# Reshaping an antibody against a DUF1828 domain-containing protein

An aspartate projected from a helix of the target, a DUF1828 domain-containing protein, placing a negative charge beside a hydrophobic stretch. The binder was an antibody Fv. All structures and outcomes described here were computed, not measured.

Target: MKDNVINAVFDFTHRINDDGNYRVSFEFRADTKDIDISIATKQYRSVIDILIENHKVSAYMHGQGVVNGQQIASLIWLLNEVDLFVNKVDQMLDKEKR

Starting antibody: VH: QVQLQESGPGLVKPSETLSLTCTVSGGRSLSSFYSWGWIRQPPGKGLEWIGSIDHSGSTYYNPSLKSRVTISVDTSKNQFSLKMNSMTAADTAVYYCAREISAIKIGGKTFYPNYFNYWGQGTLVTVSS VL: QSALTQPPSVSGAPGQRVAISCTGSSANIGDDNLVHWYQQLPRTAPKLLIYGASFRSSGVPDRFSGSQSGTSASLVITGLQPEDEADYFCQSYDNSLKALVFGTGTKVTVL

This is the structural model for those sequences.
Amino acid sequence: MKDNVINAVFDFTHRINDDGNYRVSFEFRADTKDIDISIATKQYRSVIDILIENHKVSAYMHGQGVVNGQQIASLIWLLNEVDLFVNKVDQMLDKEKR
Amino acid sequence: QVQLQESGPGLVKPSETLSLTCTVSGGRSLSSFYSWGWIRQPPGKGLEWIGSIDHSGSTYYNPSLKSRVTISVDTSKNQFSLKMNSMTAADTAVYYCAREISAIKIGGKTFYPNYFNYWGQGTLVTVSS
Amino acid sequence: QSALTQPPSVSGAPGQRVAISCTGSSANIGDDNLVHWYQQLPRTAPKLLIYGASFRSSGVPDRFSGSQSGTSASLVITGLQPEDEADYFCQSYDNSLKALVFGTGTKVTVL
Repeated sequence: MKDNVINAVFDFTHRINDDGNYRVSFEFRADTKDIDISIATKQYRSVIDILIENHKVSAYMHGQGVVNGQQIASLIWLLNEVDLFVNKVDQMLDKEKR
Repeated sequence: QVQLQESGPGLVKPSETLSLTCTVSGGRSLSSFYSWGWIRQPPGKGLEWIGSIDHSGSTYYNPSLKSRVTISVDTSKNQFSLKMNSMTAADTAVYYCAREISAIKIGGKTFYPNYFNYWGQGTLVTVSS
Repeated sequence: QSALTQPPSVSGAPGQRVAISCTGSSANIGDDNLVHWYQQLPRTAPKLLIYGASFRSSGVPDRFSGSQSGTSASLVITGLQPEDEADYFCQSYDNSLKALVFGTGTKVTVL
């Protein structure tokens, strides 16, 4: 896995964190080079997990903990940011086929 | 970038079945919040949602069209399809396929973000004898 | 009758401000039913312009802004440019119809 993917993960997690509505973390496993990104509400309810492994990127949405209309605009923003990120990483991984 | 392209016949006879295919290329997403939709536009008129299919294969149809519409997916070909039975002159339109950001169910409540962020170029379907 | 109503046309000179209304009901515009906007240039497919009432899609200039209040939404174009001449459609989900609904469309003419 190239440094540009790890930099993109770092930039994305900072952008999500700087929004102020979510808690975000990632784990890098050095032996497999897998990355798992976890996005949760401030009440620690999981919203989205993103997995980068085997030159593939995938995202899962969890429908827990968001219960009012004030959160829907923030959630729509998050879905768009995740979509942009996943497409960016997918393009990076396609270029890395070695 | 995700790209969508409609294909199928441009001319359909009255009472026959329209069959269209949308080929999805560029980028690959496995996200559970994507859906794939069909929208049509009669010449010089507005847009009408026909239906959508989500990542799990569940279909959602405009109730006004539901009785004659089937949407399906072929993941091996990165394609999804529209079939519409009993075509009439009123069904003459440009048909678009599009990628949709789907409805979200949280705590038993459904939230409707449902917008189309990538569109195909459209294909004109004319219903004529 | 369309579930979302827009004026058929609006016009303005280059540099002016135009606003496009999208009028609905409690079934299709509200806190749970956010409005999205599409621009359709002549003989092209619609393109997402605004999503979630007020977020600009990637590459959309700042002169486009959206808002939503009560059962209505508005798209505002400031600093109108010749390339903004297009049809504009609002869109939401209607709980009563159980369908995605598009507005009637507005043609913007740049004088």

Numbering is sequential along each chain, not by an antibody scheme. That aspartate, target D83, initially met heavy Y34, R99 and N117. Each step was compared with the best design so far, the current lead.

## Step 1: heavy I101T + I106R

Heavy I101 grazed target L79, and heavy I106 rested on target V66 and L75. Predicted binding was far worse than the current lead's, with no reliable pose. A charge may have suited that hydrophobic patch poorly, though neither change was isolated.

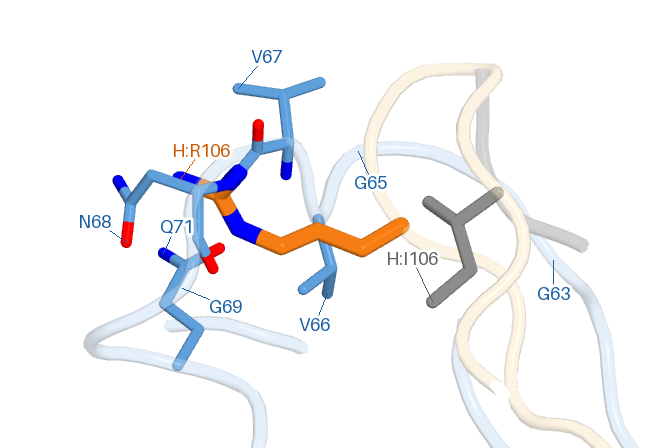
Heavy I106R near target V66 and V67, with the old side chain gray, the new orange and the target blue. The close-ups each come from a single predicted structure, whose polar contacts are dashed; a bond that most other predictions lack is treated as absent in the text.

## Step 2: heavy I106Y + light L34F

Heavy I106 lay against target V66 and L75, and light L34 against target A73 and I76. The pair was predicted to benefit binding and was carried forward. The tyrosine spread across target V47, M61 through G65, V67 and L75, hydrogen-bonding to the Q64 backbone. The phenylalanine covered target I72 and I76, and heavy R28 gained a salt bridge to target D94. Broader packing plausibly helped.

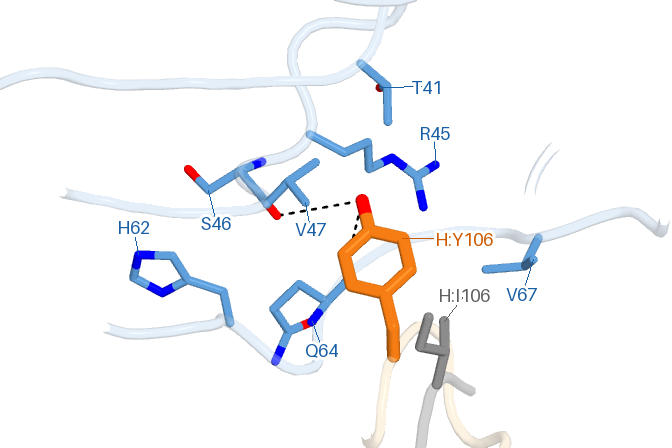
Heavy I106Y near target V47, Q64 and V67.

## Step 3: heavy R99Y + K105T + light D31L + F55V

Heavy R99 formed a salt bridge with target D83, and light F55 covered target A73 and W77. The other two made glancing contacts. The variant was predicted to fall far short of the current lead and could not be placed confidently. Losing the charge pair or the aromatic packing may have been responsible.

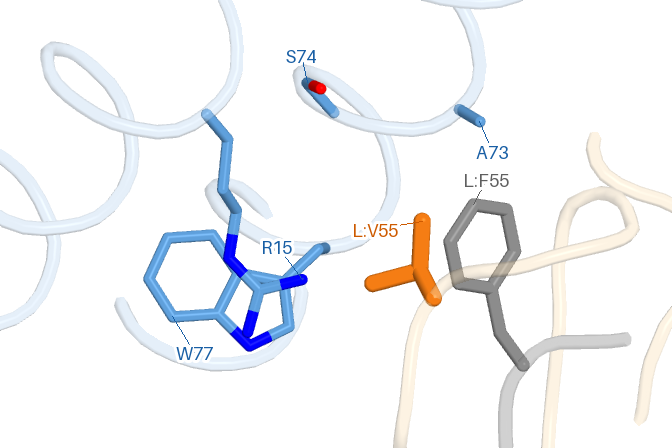
Light F55V near target A73 and W77.

## Step 4: heavy S29M

Heavy S29 sat against target V57. Computed binding was worse than the current lead's. Methionine found no lasting contact, and heavy L30 lost its backbone hydrogen bond to target A59, suggesting that the longer side chain disturbed the loop's fit.

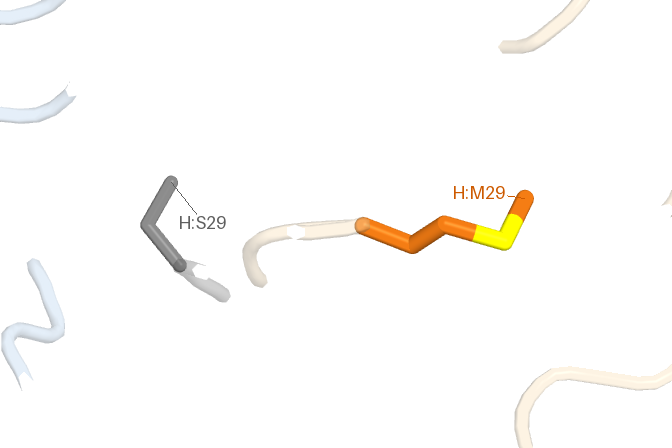
Heavy S29M, with the old binder laid onto the new pose.

## Step 5: heavy S29I

The same serine beside target V57 became isoleucine. This change was predicted to be highly detrimental, leaving no dependable pose. Together with step 4, it suggested a need for a small or polar residue here.

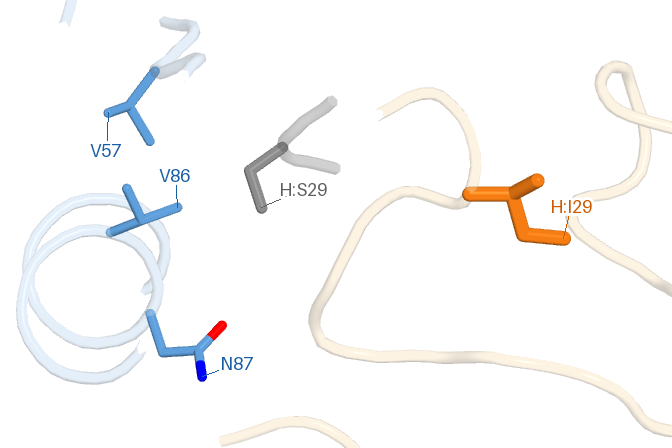
Heavy S29I near target V57, V86 and N87.

## Step 6: heavy G26P + G27S + G107E + light F55Y

Heavy G26 and G27 brushed target D90, heavy G107 shared a backbone hydrogen bond with target G63, and light F55 covered target A73 and W77. The modelled variant underperformed the current lead. Tyrosine preserved the ring's contacts, but glutamate only skimmed the target loop, without the G63 bond. Replacing three glycines may have restricted useful backbone shapes.

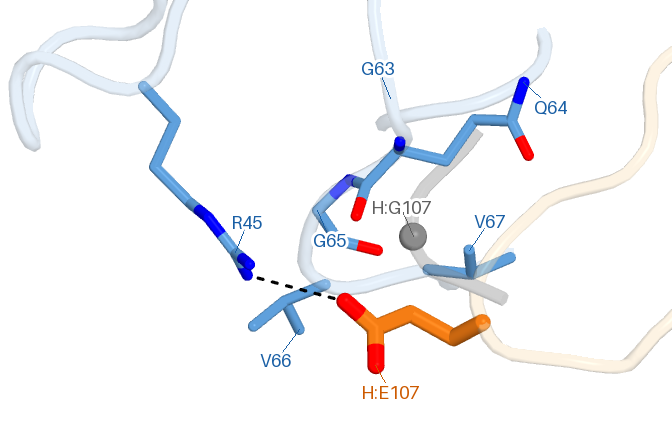
Heavy G107E near target R45 and G63 through V67.

## Step 7: heavy Y34M + I101Y + G108S + Y115F

Heavy Y34 hydrogen-bonded to target D83, heavy I101 pressed on target L79 and D83, and the others were peripheral. Predicted binding fell far below the current lead's, and no trustworthy pose emerged. Crowding by the new tyrosine was one possible cause.

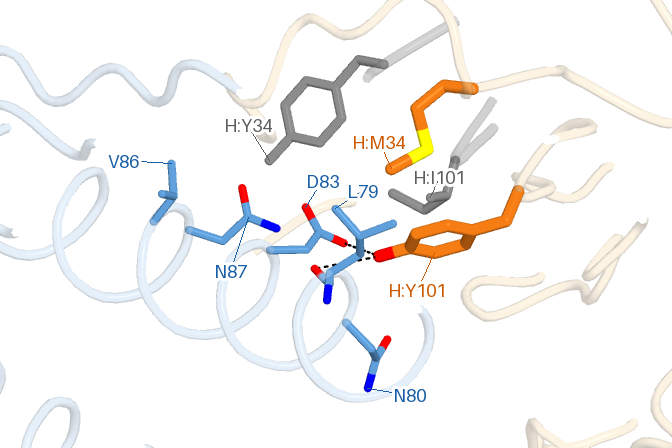
Heavy I101Y + Y34M near target L79 and D83.

## Step 8: heavy Y34L

Heavy Y34 both leaned on and hydrogen-bonded to target D83. Leucine was predicted to be beneficial and joined the current lead. It scarcely reached that aspartate, but hydrogen bonds formed from heavy G27 to target D90 and heavy R99 to target N87, while heavy L30 lost its bond to target A59. The smaller side chain perhaps let its neighbours settle better.

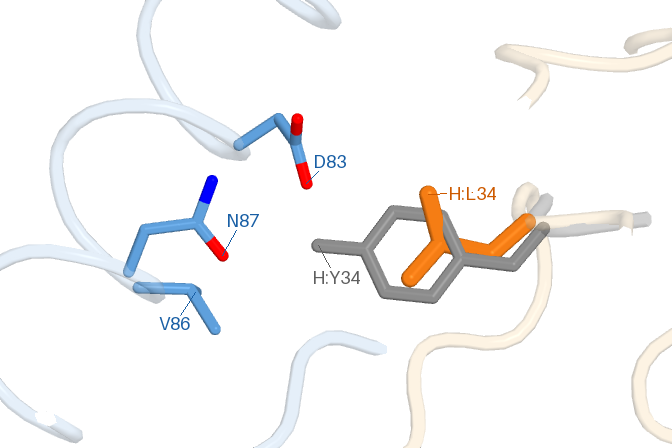
Heavy Y34L near target D83, V86 and N87.

## Step 9: heavy S29E + L30Q + S32T + light G52L

The three heavy residues lined the target strand from V57 to M61, with heavy S32 bonded to its backbone. Light G52 grazed target I76. The variant was expected to trail the current lead badly and lacked a reliable pose. Larger side chains may have spoiled the close approach to the strand.

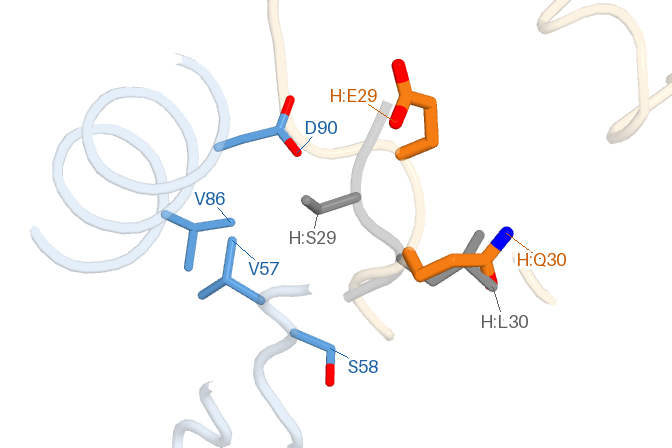
Heavy S29E + L30Q near target V57, S58 and D90.

## Step 10: heavy G26Y + G27A + R99N + light Y51Q

The heavy glycines adjoined target D90, heavy R99 engaged target D83 and N87, and light Y51 met target I76 and N80. Computed binding was far worse than the current lead's, with placement uncertain. As in step 3, removal of the salt bridge was one suspect among several.

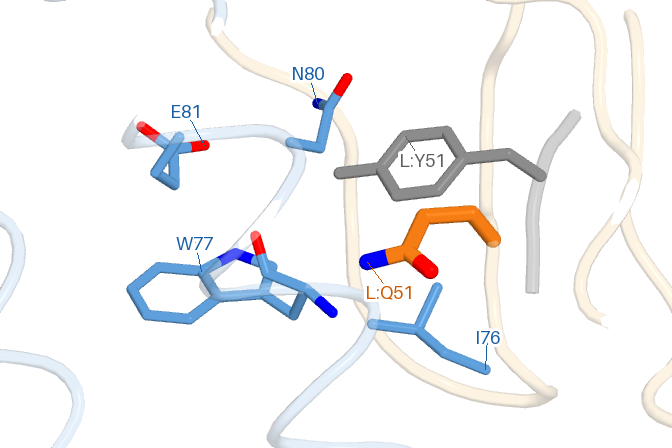
Light Y51Q near target I76, W77 and N80.

## Step 11: heavy S31R + F111Y + N114T + light F34L

Heavy S31 touched target A59, heavy F111 touched target V67 and I72, and heavy N114 had no steady partner. Light F34 covered target I72, A73 and I76. The set was predicted to benefit binding, and all four changes were kept.

The arginine formed salt bridges with target D83 and D90, lay against V86 and hydrogen-bonded to N87. Heavy L30 regained its bond to target A59, although the two hydrogen bonds gained in step 8 disappeared. The other changed residues found no new partners. A long cation spanning two acids was the likeliest explanation, but it was never tested alone.

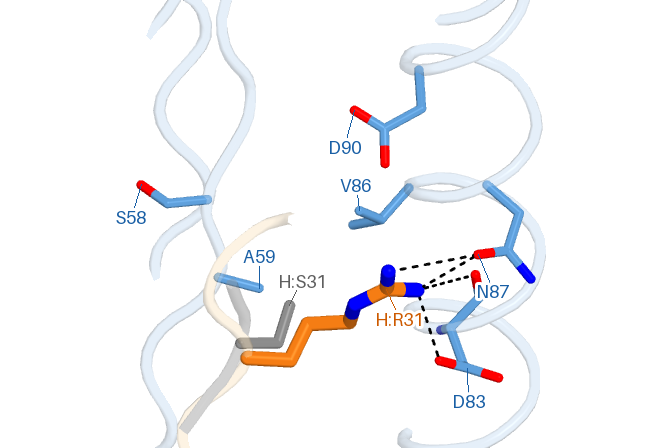
Heavy S31R near target D83, V86, N87 and D90.

## Step 12: heavy S29M + L30S + A103P + light D31G

Heavy S29 now hydrogen-bonded to target V57 and D90, and heavy L30 to target A59. The others made marginal contacts. The modelled variant underperformed the current lead. Heavy M29 and S30 disengaged, and heavy R31 lost its bonds to target D83 and N87, suggesting a shifted loop.

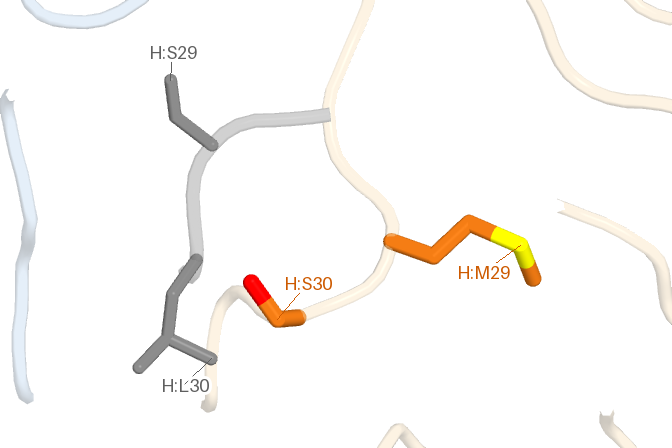
Heavy S29M + L30S, with the old binder laid onto the new pose.

## Step 13: heavy Y106I

Heavy Y106 by now rested on target V66 and V67. Predicted binding after this reversion was about equal to that of the current lead, which kept its tyrosine. Isoleucine only brushed target V66, so the ring's packing seemed dispensable in this background.

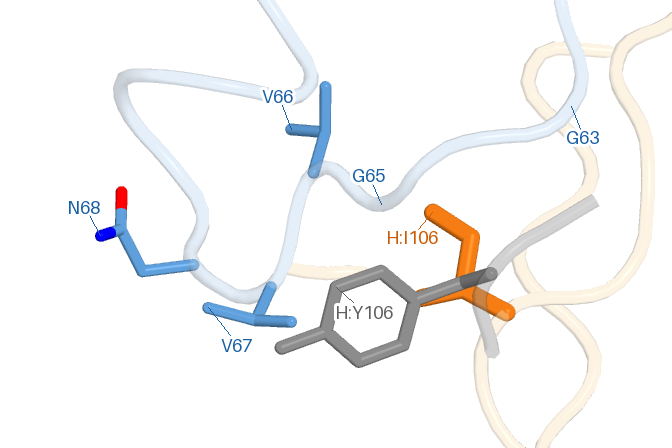
Heavy Y106I near target V66 and V67.

## Step 14: heavy S29P + L30F + Y111H + light F55V

Heavy S29 and L30 bonded to the target strand, heavy Y111 met target I72, and light F55 covered target A73 and W77. The set was predicted to be severely detrimental, giving no convincing pose. Proline may have distorted the loop, or valine thinned the helix packing.

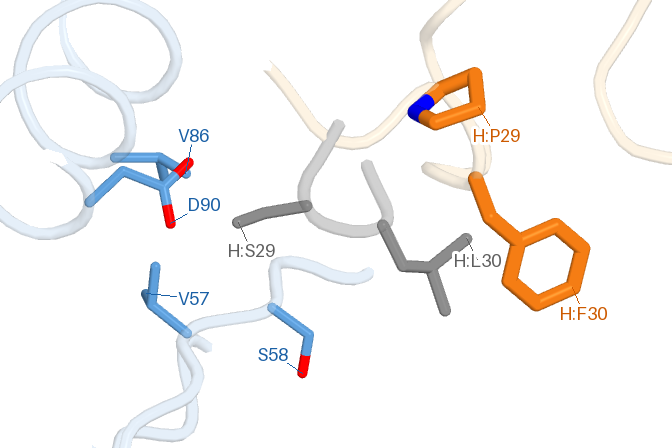
Heavy S29P + L30F near target V57, S58 and D90.

## Step 15: heavy S32D + S102E + Y106G + P113V

Heavy S32 bonded to target A59 and M61, and heavy S102 grazed the latter. Heavy Y106 covered target V66 and V67, and heavy P113 target I76. The variant was predicted to lag far behind the current lead, with no secure placement. Two new acids near the strand and reduced hydrophobic packing were plausible causes.

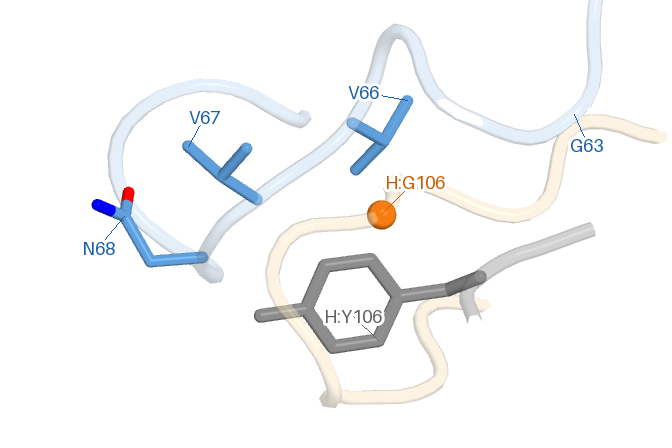
Heavy Y106G near target V66 and V67.

## What the target wanted

The best design came from step 11 and was predicted to bind far better than the start. It carried heavy S31R + Y34L + I106Y + F111Y + N114T, with the original light chain restored.

Final antibody: VH: QVQLQESGPGLVKPSETLSLTCTVSGGRSLRSFLSWGWIRQPPGKGLEWIGSIDHSGSTYYNPSLKSRVTISVDTSKNQFSLKMNSMTAADTAVYYCAREISAIKYGGKTYYPTYFNYWGQGTLVTVSS VL: QSALTQPPSVSGAPGQRVAISCTGSSANIGDDNLVHWYQQLPRTAPKLLIYGASFRSSGVPDRFSGSQSGTSASLVITGLQPEDEADYFCQSYDNSLKALVFGTGTKVTVL

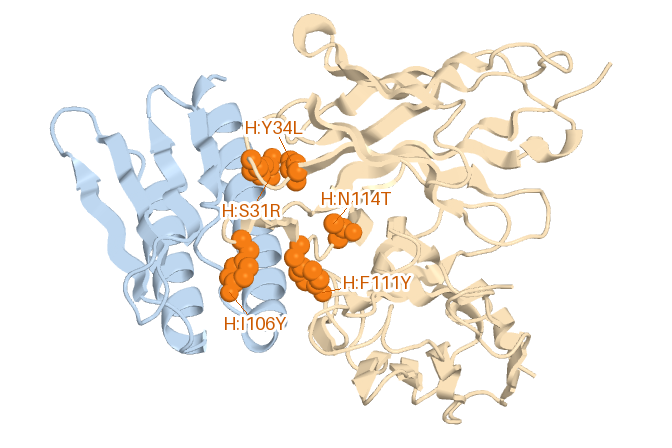
The final complex, with the target pale blue, the binder pale orange and side chains differing from the start as orange spheres.

The predictions favored arginines at heavy 31 and 99 facing target D83, with the former also reaching target D90. They favored serines at heavy 29 and 32 along the target strand, and leucine over tyrosine at heavy 34. Nonpolar or aromatic side chains at heavy 33, 101, 111 and 113 and light 34, 51 and 55 covered the helical surface from target I72 to V82, while heavy 106 ultimately accepted tyrosine or isoleucine.

The clearest thing to avoid was a larger hydrophobic residue at heavy 29. Removing heavy R99, shrinking light F55 and adding acids beside the strand were also disfavored, though only in combination with other changes.